# Designing a minibinder against a LAGLIDADG endonuclease

The target is a LAGLIDADG endonuclease from Gigaspora margarita, possibly a single domain of it.

Target sequence: MSKKQCTTLLSLILGIFVGGPLENVTAEKFTNLIDSFDKNNKINNVLKKPENKHGHLHFKSKSEAEEAYKSFNNERCIIDDKDLQKKTSSFKALIRRSDTQDLEGFLRNDNEFGDLNITKKFFAKLYEEEITPNSFIKLKKANLKKCGLKIGPSLEVKDYISKLG

Starting minibinder, 74 residues: NSLSEEERYERKIREAREVIEELEEEDDDFVQYMASEFRSKADELAKQSDGNYDFYAVGHVRFTLFLFIYYYFN

Every structure and binding outcome here is computed, and none has been measured.

## D28Q

The first candidate, D28Q, is predicted to be severely damaging. Asp28 sits in a binder loop with no steady target contact, yet with glutamine there the model cannot place the binder with confidence. No lost contact explains this, though aspartate may help shape the loop. The starting design remains the running best.

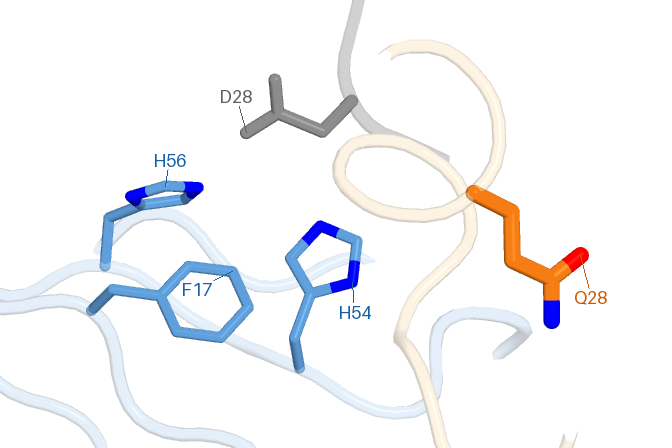
D28Q near the target's Phe17, His54 and His56, with the old side chain in gray, the new one in orange and target residues in blue. Each close-up shows one of several predicted models, with close polar atoms joined by dashes; the text follows the consensus of the predictions, so the two can differ.

## E18Q

E18Q is predicted to be tolerated, scoring about level with the running best. On the binder's first helix, glutamate and glutamine alike only graze the target's Ser90, so the charge seems to matter little. The pose shifts and binder Glu22 loses its hydrogen bond to that serine, at no evident cost. The change is not kept.

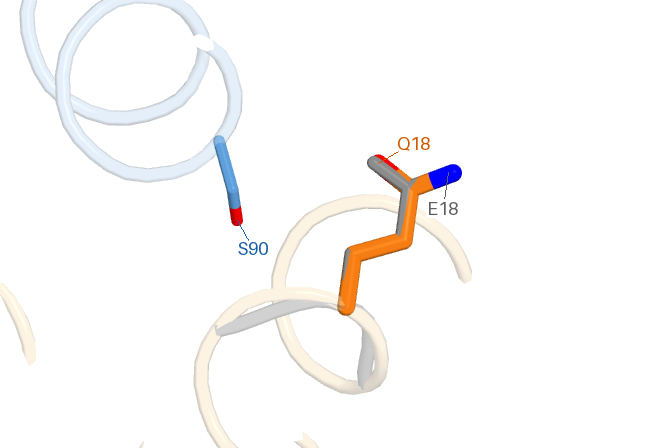
E18Q beside the target's Ser90.

## H60F

With H60F, the binder is predicted to bind more tightly. His60, on its third helix, rests against the target's Phe106 and Asn109. Phenylalanine keeps both contacts and also reaches Cys6 and Leu9, a largely nonpolar patch that probably suits its ring better than histidine's polar one.

The pose also shifts, bringing binder Leu23 onto the target's Phe91, and binder Tyr33 and Met34 onto the target's Leu12. This candidate becomes the running best.

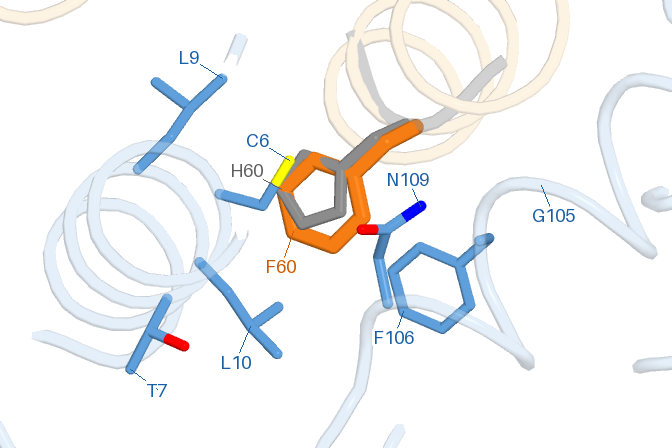
H60F among the target's Cys6, Leu9, Phe106 and Asn109.

## E22Q/D29T/M34I/F63Q

The combination E22Q/D29T/M34I/F63Q scores far below the running best and is dropped. Phe63, on the binder's third helix, lies against the target's Leu103, Phe106 and Pro133. In a shifted pose, glutamine loses Leu103, although it touches Asp102 and hydrogen-bonds to Ser98.

Binder residue 22 trades its hydrogen bond with the target's Ser90 for contact with Phe91. Binder residue 34 leaves the target's Leu12, and residue 29 has no steady partner either way. A polar amide in the nonpolar site at 63 is a plausible culprit, but its effect is not isolated.

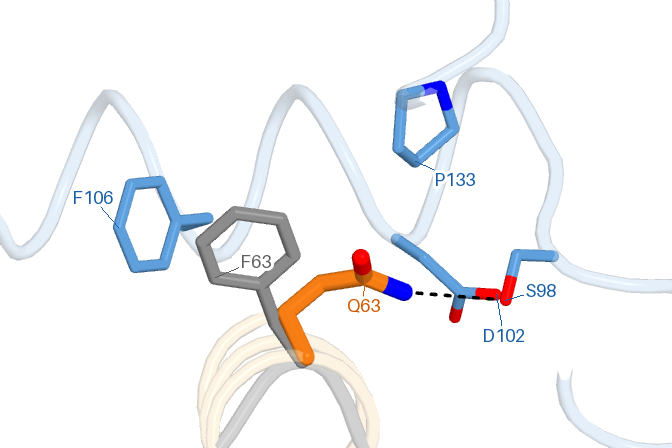
F63Q with the target's Ser98, Asp102, Phe106 and Pro133.

## G59N/F63L/Y70F/N74K

G59N/F63L/Y70F/N74K is much less likely to bind, by the model, which finds no reliable pose. Binder Gly59 lies just off the target's Asp102 and Phe106, where asparagine may not fit. Leucine at 63 removes the ring that meets the target's Leu103, Phe106 and Pro133. Binder Tyr70, which leans on the target's Ile137, loses its hydroxyl, while the terminal Asn74 has no steady contact to lose. The blame cannot be divided, and none of the changes is kept.

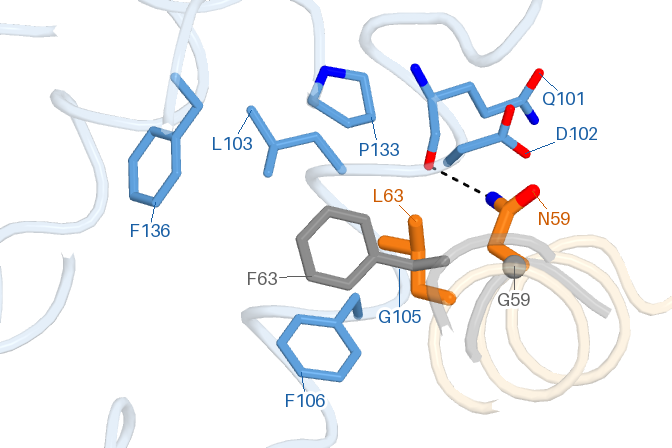
F63L and G59N near the target's Asp102, Leu103, Phe106 and Pro133.

## S2P/E26S/D27N/Y56D

S2P/E26S/D27N/Y56D outperforms the running best in silico. Tyr56, on the binder's third helix, hydrogen-bonds to the target's Glu104 and lies across Glu104, Gly105 and Arg108. Aspartate retains only the Gly105 contact, so the tyrosine appears dispensable.

In the binder's loops, positions 2 and 26 have no steady contact before or after, and the new Asn27 just brushes the target's Ile79. Binder Ile69 gains contact with the target's Leu94, while a few contacts elsewhere disappear. The contacts do not readily explain the improvement, and all four changes go forward together.

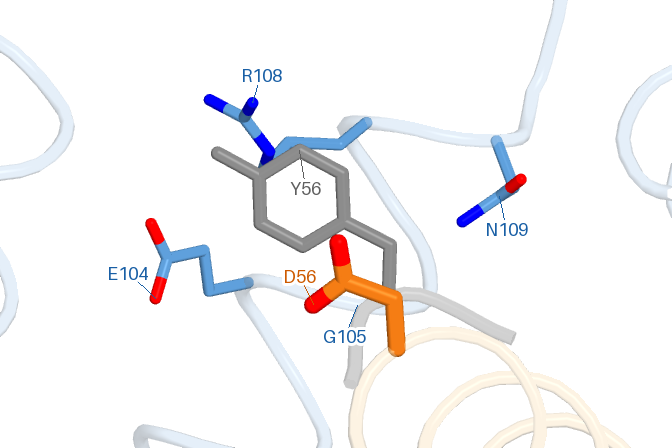
Y56D beside the target's Glu104, Gly105 and Arg108.

## E21K

E21K leaves predicted binding essentially unchanged. Neither glutamate nor lysine at this spot on the binder's first helix holds a target contact, which probably explains why reversing the charge is tolerated. Binder Arg62 loses touch with the target's Leu94 without apparent harm. The running best keeps Glu21.

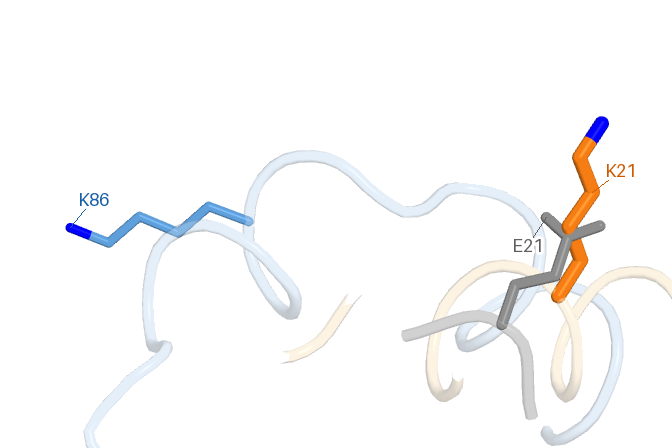
E21K near the target's Lys86.

## L23Y/M34F/Y70F/Y72P

The model rates L23Y/M34F/Y70F/Y72P far less likely to bind, and settles on no convincing pose. Binder Leu23 and Met34, which touch the target's Phe91 and Leu12 respectively, become bulkier aromatics, and binder Tyr70 again loses its hydroxyl beside the target's Ile137. Binder Tyr72 has no steady contact here, but proline lacks a backbone NH and could disrupt the end of the third helix. That suspicion is not tested separately, and the candidate is discarded.

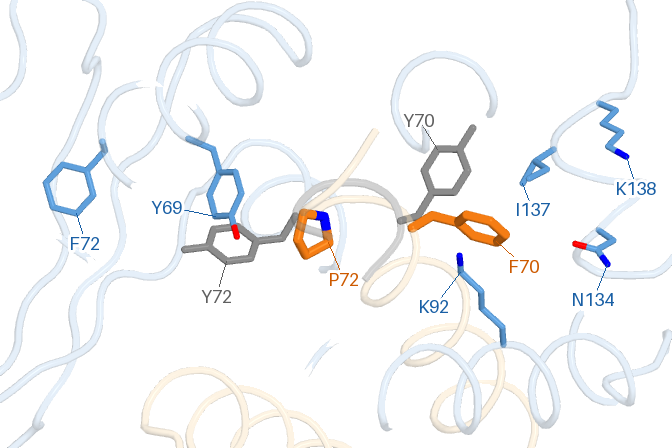
Y70F and Y72P with the target's Lys92, Asn134, Ile137 and Lys138.

## R8Q/A57K

R8Q/A57K is predicted to be advantageous. Ala57, on the binder's third helix, makes no steady target contact. Lysine extends to the target's Met1, Cys6 and Asn109, and hydrogen-bonds to the last of these. Its long carbon chain and charged tip plausibly suit this mix of nonpolar and polar neighbors.

On the binder's first helix, residue 8 gives up its hydrogen bond to the target's Gln101, but binder Lys12 forms one instead. Binder Ser26 also comes to rest on the target's Leu84. Credit belongs to the pair, which joins the running best.

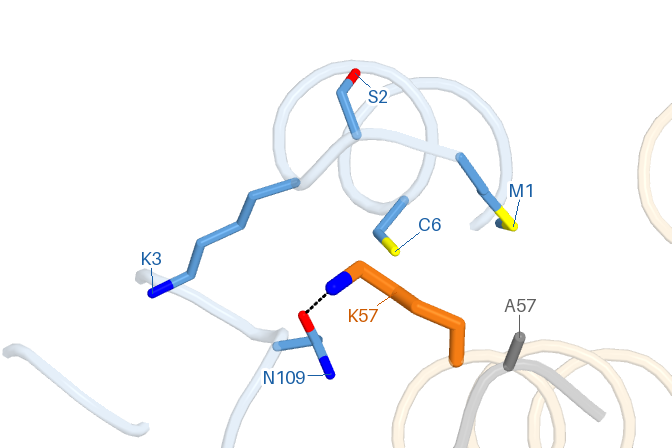
A57K with the target's Met1, Cys6 and Asn109.

## F55A/Y71W

F55A/Y71W underperforms by a wide margin in silico. Both sites are on the binder's third helix. Alanine at 55 barely reaches the target's Gln101, which phenylalanine lies against. Tryptophan at 71 exchanges tyrosine's contact with the target's Gly165 for Ile13, Leu14, Lys62 and a hydrogen bond to the Leu164 backbone.

Despite those additions, binder Ile69 comes away from the target's Leu94 and Ile95. The larger ring may unseat the helix, or the missing Phe55 ring may be the problem. Neither change is kept.

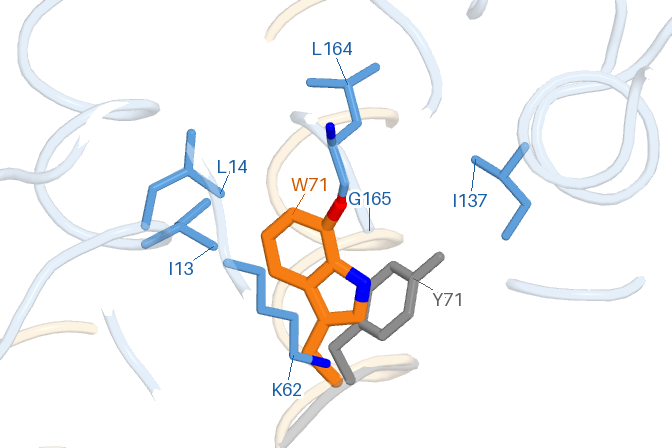
Y71W among the target's Ile13, Leu14, Lys62, Leu164 and Gly165.

## L65R

Taken alone, L65R is predicted to be highly damaging. Leu65, midway along the binder's third helix, sits against the target's Leu94, and with arginine there is no dependable pose. Losing a compact nonpolar side chain probably spoils that contact or the binder's own packing, and a charge would be costly to bury. Leu65 stays.

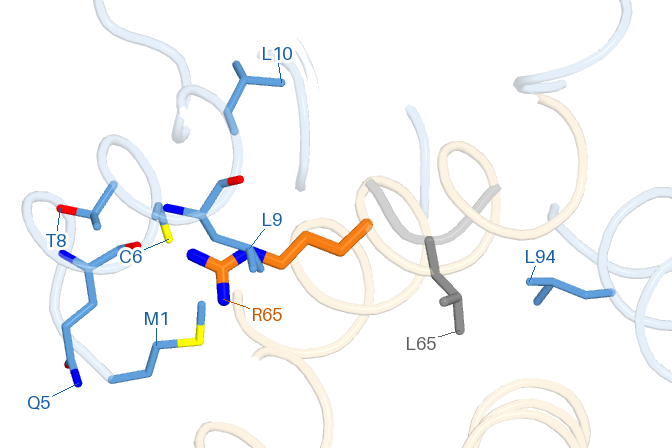
L65R with the target's Met1, Cys6, Leu9 and Leu94.

## S26W

The S26W candidate is predicted to bind more weakly. In the running best, Ser26 in the binder's loop hydrogen-bonds to the target's Asp81 and touches Leu84. Tryptophan meets the target's His58 instead, in a shifted pose. Binder Glu25 loses its salt bridge to the target's Lys87, and binder Phe30 leaves the target's Phe17 and His56. The large ring appears not to fit where serine sits, and the change is rejected.

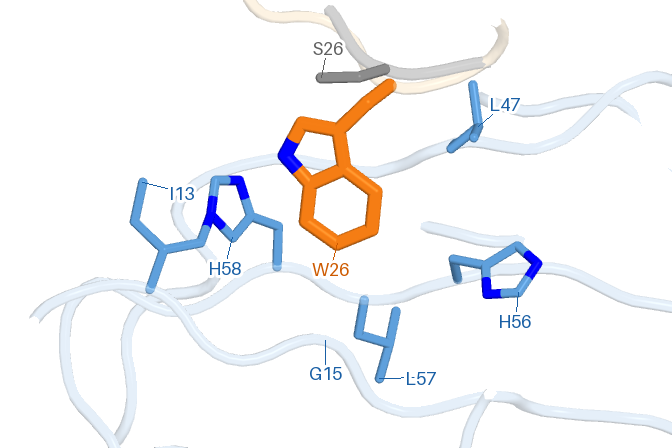
S26W near the target's His56, Leu57 and His58.

## V19H/F73A

V19H/F73A scores far below the running best. Val19, on the binder's first helix, nestles against the target's Ser90, Phe91 and Leu94, of which histidine keeps only Leu94. Phe73, near the binder's C-terminus, covers the target's Ile79, Leu84 and Phe91, whereas alanine only skims Leu84 and Gln85. Both changes withdraw nonpolar packing from around the target's Phe91, a likely shared reason for the loss. Both are dropped.

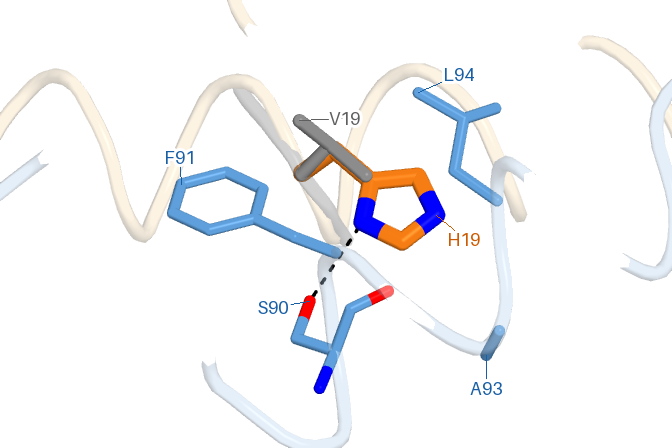
V19H beside the target's Ser90, Phe91 and Leu94.

## K57E/F73G

By the model, K57E/F73G is less likely to bind. Glutamate at binder position 57 still touches the target's Cys6 but loses Met1 and Asn109, hydrogen bond included. Glycine at 73 gives up the ring's packing for glancing contact with the target's Asp81 to Gln85.

Binder Val19 and Leu23 also leave the target's Phe91, and new hydrogen bonds from binder Glu22 to the target's Ser89 evidently do not compensate. Either change could be responsible, and the running best stands.

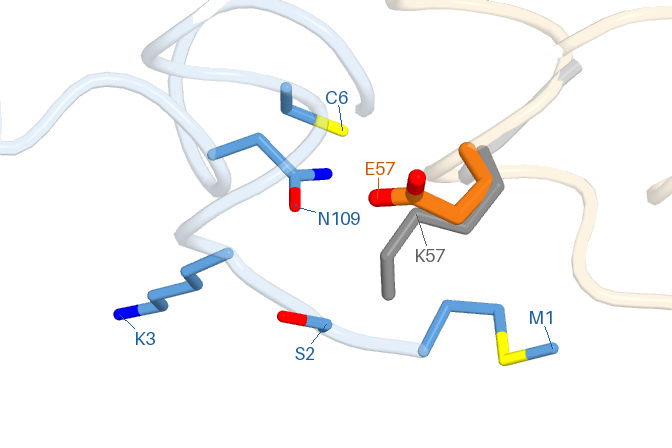
K57E with the target's Met1, Cys6 and Asn109.

## F60Q

F60Q underperforms in silico and is not kept. Binder Phe60 by now touches the target's Cys6, Leu9, Leu10, Phe106 and Asn109, and glutamine holds on to Asn109 alone. The pose shifts, and binder Phe38 also loses the target's Leu9. With both histidine and glutamine scoring below phenylalanine, this site appears to favor a large nonpolar side chain.

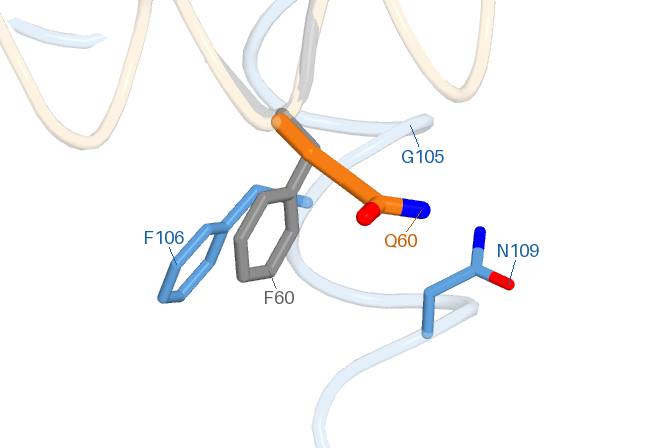
F60Q near the target's Gly105, Phe106 and Asn109.

## T64M

Weaker binding is predicted for T64M. Thr64, on the binder's third helix, fits against the target's Leu9 and Ile13, while methionine contacts Phe106 instead. As the pose shifts, binder Glu25, Ser26 and Lys41 lose the target's Lys87, Leu84 and Met1 respectively. The longer side chain probably does not fit threonine's space, however well its chemistry matches. Thr64 is retained.

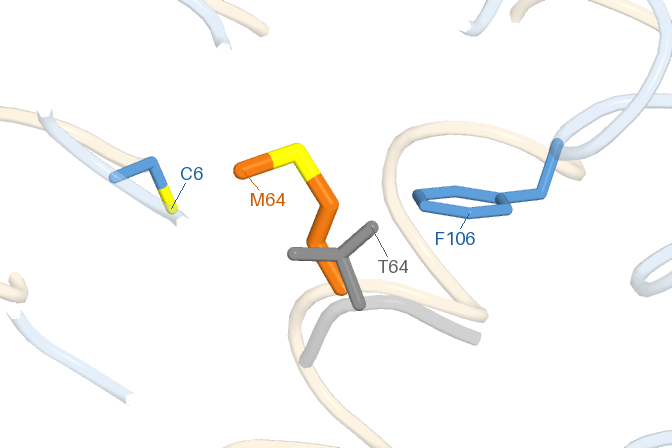
T64M with the target's Cys6 and Phe106.

## R17E/D56K

The pair R17E/D56K scores below the running best. Position 17, on the binder's first helix, has no steady contact in either form. Binder Asp56 touches the target's Gly105 and sits close to the like-charged Glu104, so lysine might look a better match. It instead lies against the target's Arg108, another like charge, and Asn109.

Binder Tyr9 gains a hydrogen bond to the target's Gln101, but binder Glu37 and Lys41 lose the target's Leu12 and Met1. The two charge reversals cannot be judged separately, and neither goes forward.

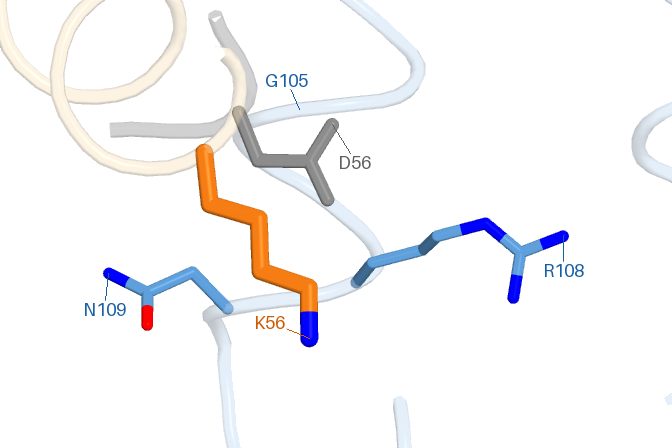
D56K beside the target's Gly105, Arg108 and Asn109.

## D28I/F38I/L65G/Y72L

D28I/F38I/L65G/Y72L is predicted to be severely damaging, leaving no trustworthy pose. All four binder sites touch the target in the running best: Asp28 meets Ile79, Phe38 meets Leu9, Leu65 meets Leu94, and Tyr72 meets Ile79 while hydrogen-bonding to the Ile13 backbone. Leucine's side chain cannot make that bond, and glycine both removes packing and tends to weaken helices. With several possible causes, the whole set is discarded.

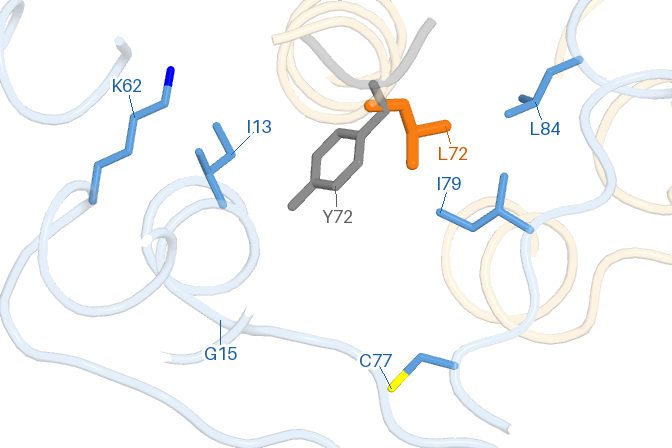
Y72L among the target's Ile13, Gly15, Cys77, Ile79 and Leu84.

## K41R

The model treats K41R as tolerated, with no real gain or loss. Lys41, on the binder's second helix, lies along the target's Met1 and Gln5, and arginine keeps the Met1 contact. The two long, positively charged side chains seem interchangeable here, and lysine stays.

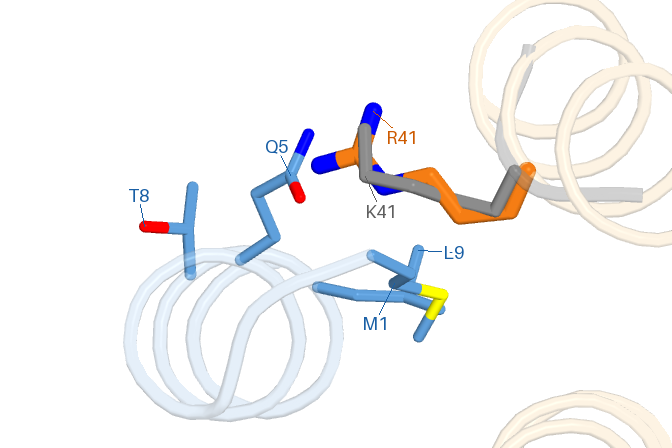
K41R with the target's Met1 and Gln5.

## The resulting design

The overall best carries S2P/R8Q/E26S/D27N/Y56D/A57K/H60F. It scores far above the starting design, and its predicted interface is confident.

Final sequence: NPLSEEEQYERKIREAREVIEELEESNDDFVQYMASEFRSKADELAKQSDGNYDFDKVGFVRFTLFLFIYYYFN

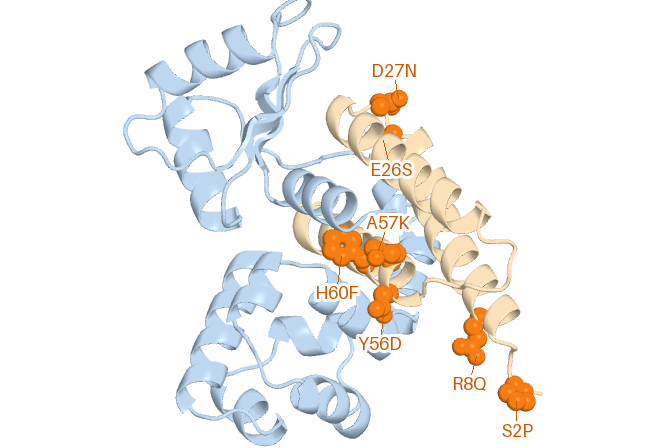
The final complex, with the target in pale blue, the binder in pale orange and side chains that differ from the start as orange spheres.

## What this target wants from a binder

The predictions favor a largely nonpolar face on the binder's third helix. The clearest evidence is for phenylalanine at 60, against the target's Cys6, Leu9, Leu10 and Phe106, with compact threonine at 64 and leucine at 65. Binder Phe63, Phe66, Leu67 and Ile69 extend this face over the target's Phe91, Leu94, Ile95, Leu103, Phe106 and Ile137, though none was changed alone.

Nonpolar packing around the target's Phe91 also appears favored, supplied by binder Val19, Leu23 and Phe73, while the binder's second helix covers the target's Leu9 and Leu12. That evidence comes from grouped changes, as does the support for a long lysine at 57 reaching the target's Asn109.

At the edges, the modelled complex pairs binder Lys12 and Arg62 with the target's Asp102, binder Glu15 with its Arg97, and binder Glu25 with its Lys87. The binder's loop does best with a small serine at 26 and aspartate at 28, while positions 18, 21 and 41 accept the changes tried.

The predictions argue against polar or charged side chains in the nonpolar face, extra bulk at 26 or 64, and probably stripping the rings from 63 or 73. New contacts at one position are a poor guide when the binder loses its packing elsewhere.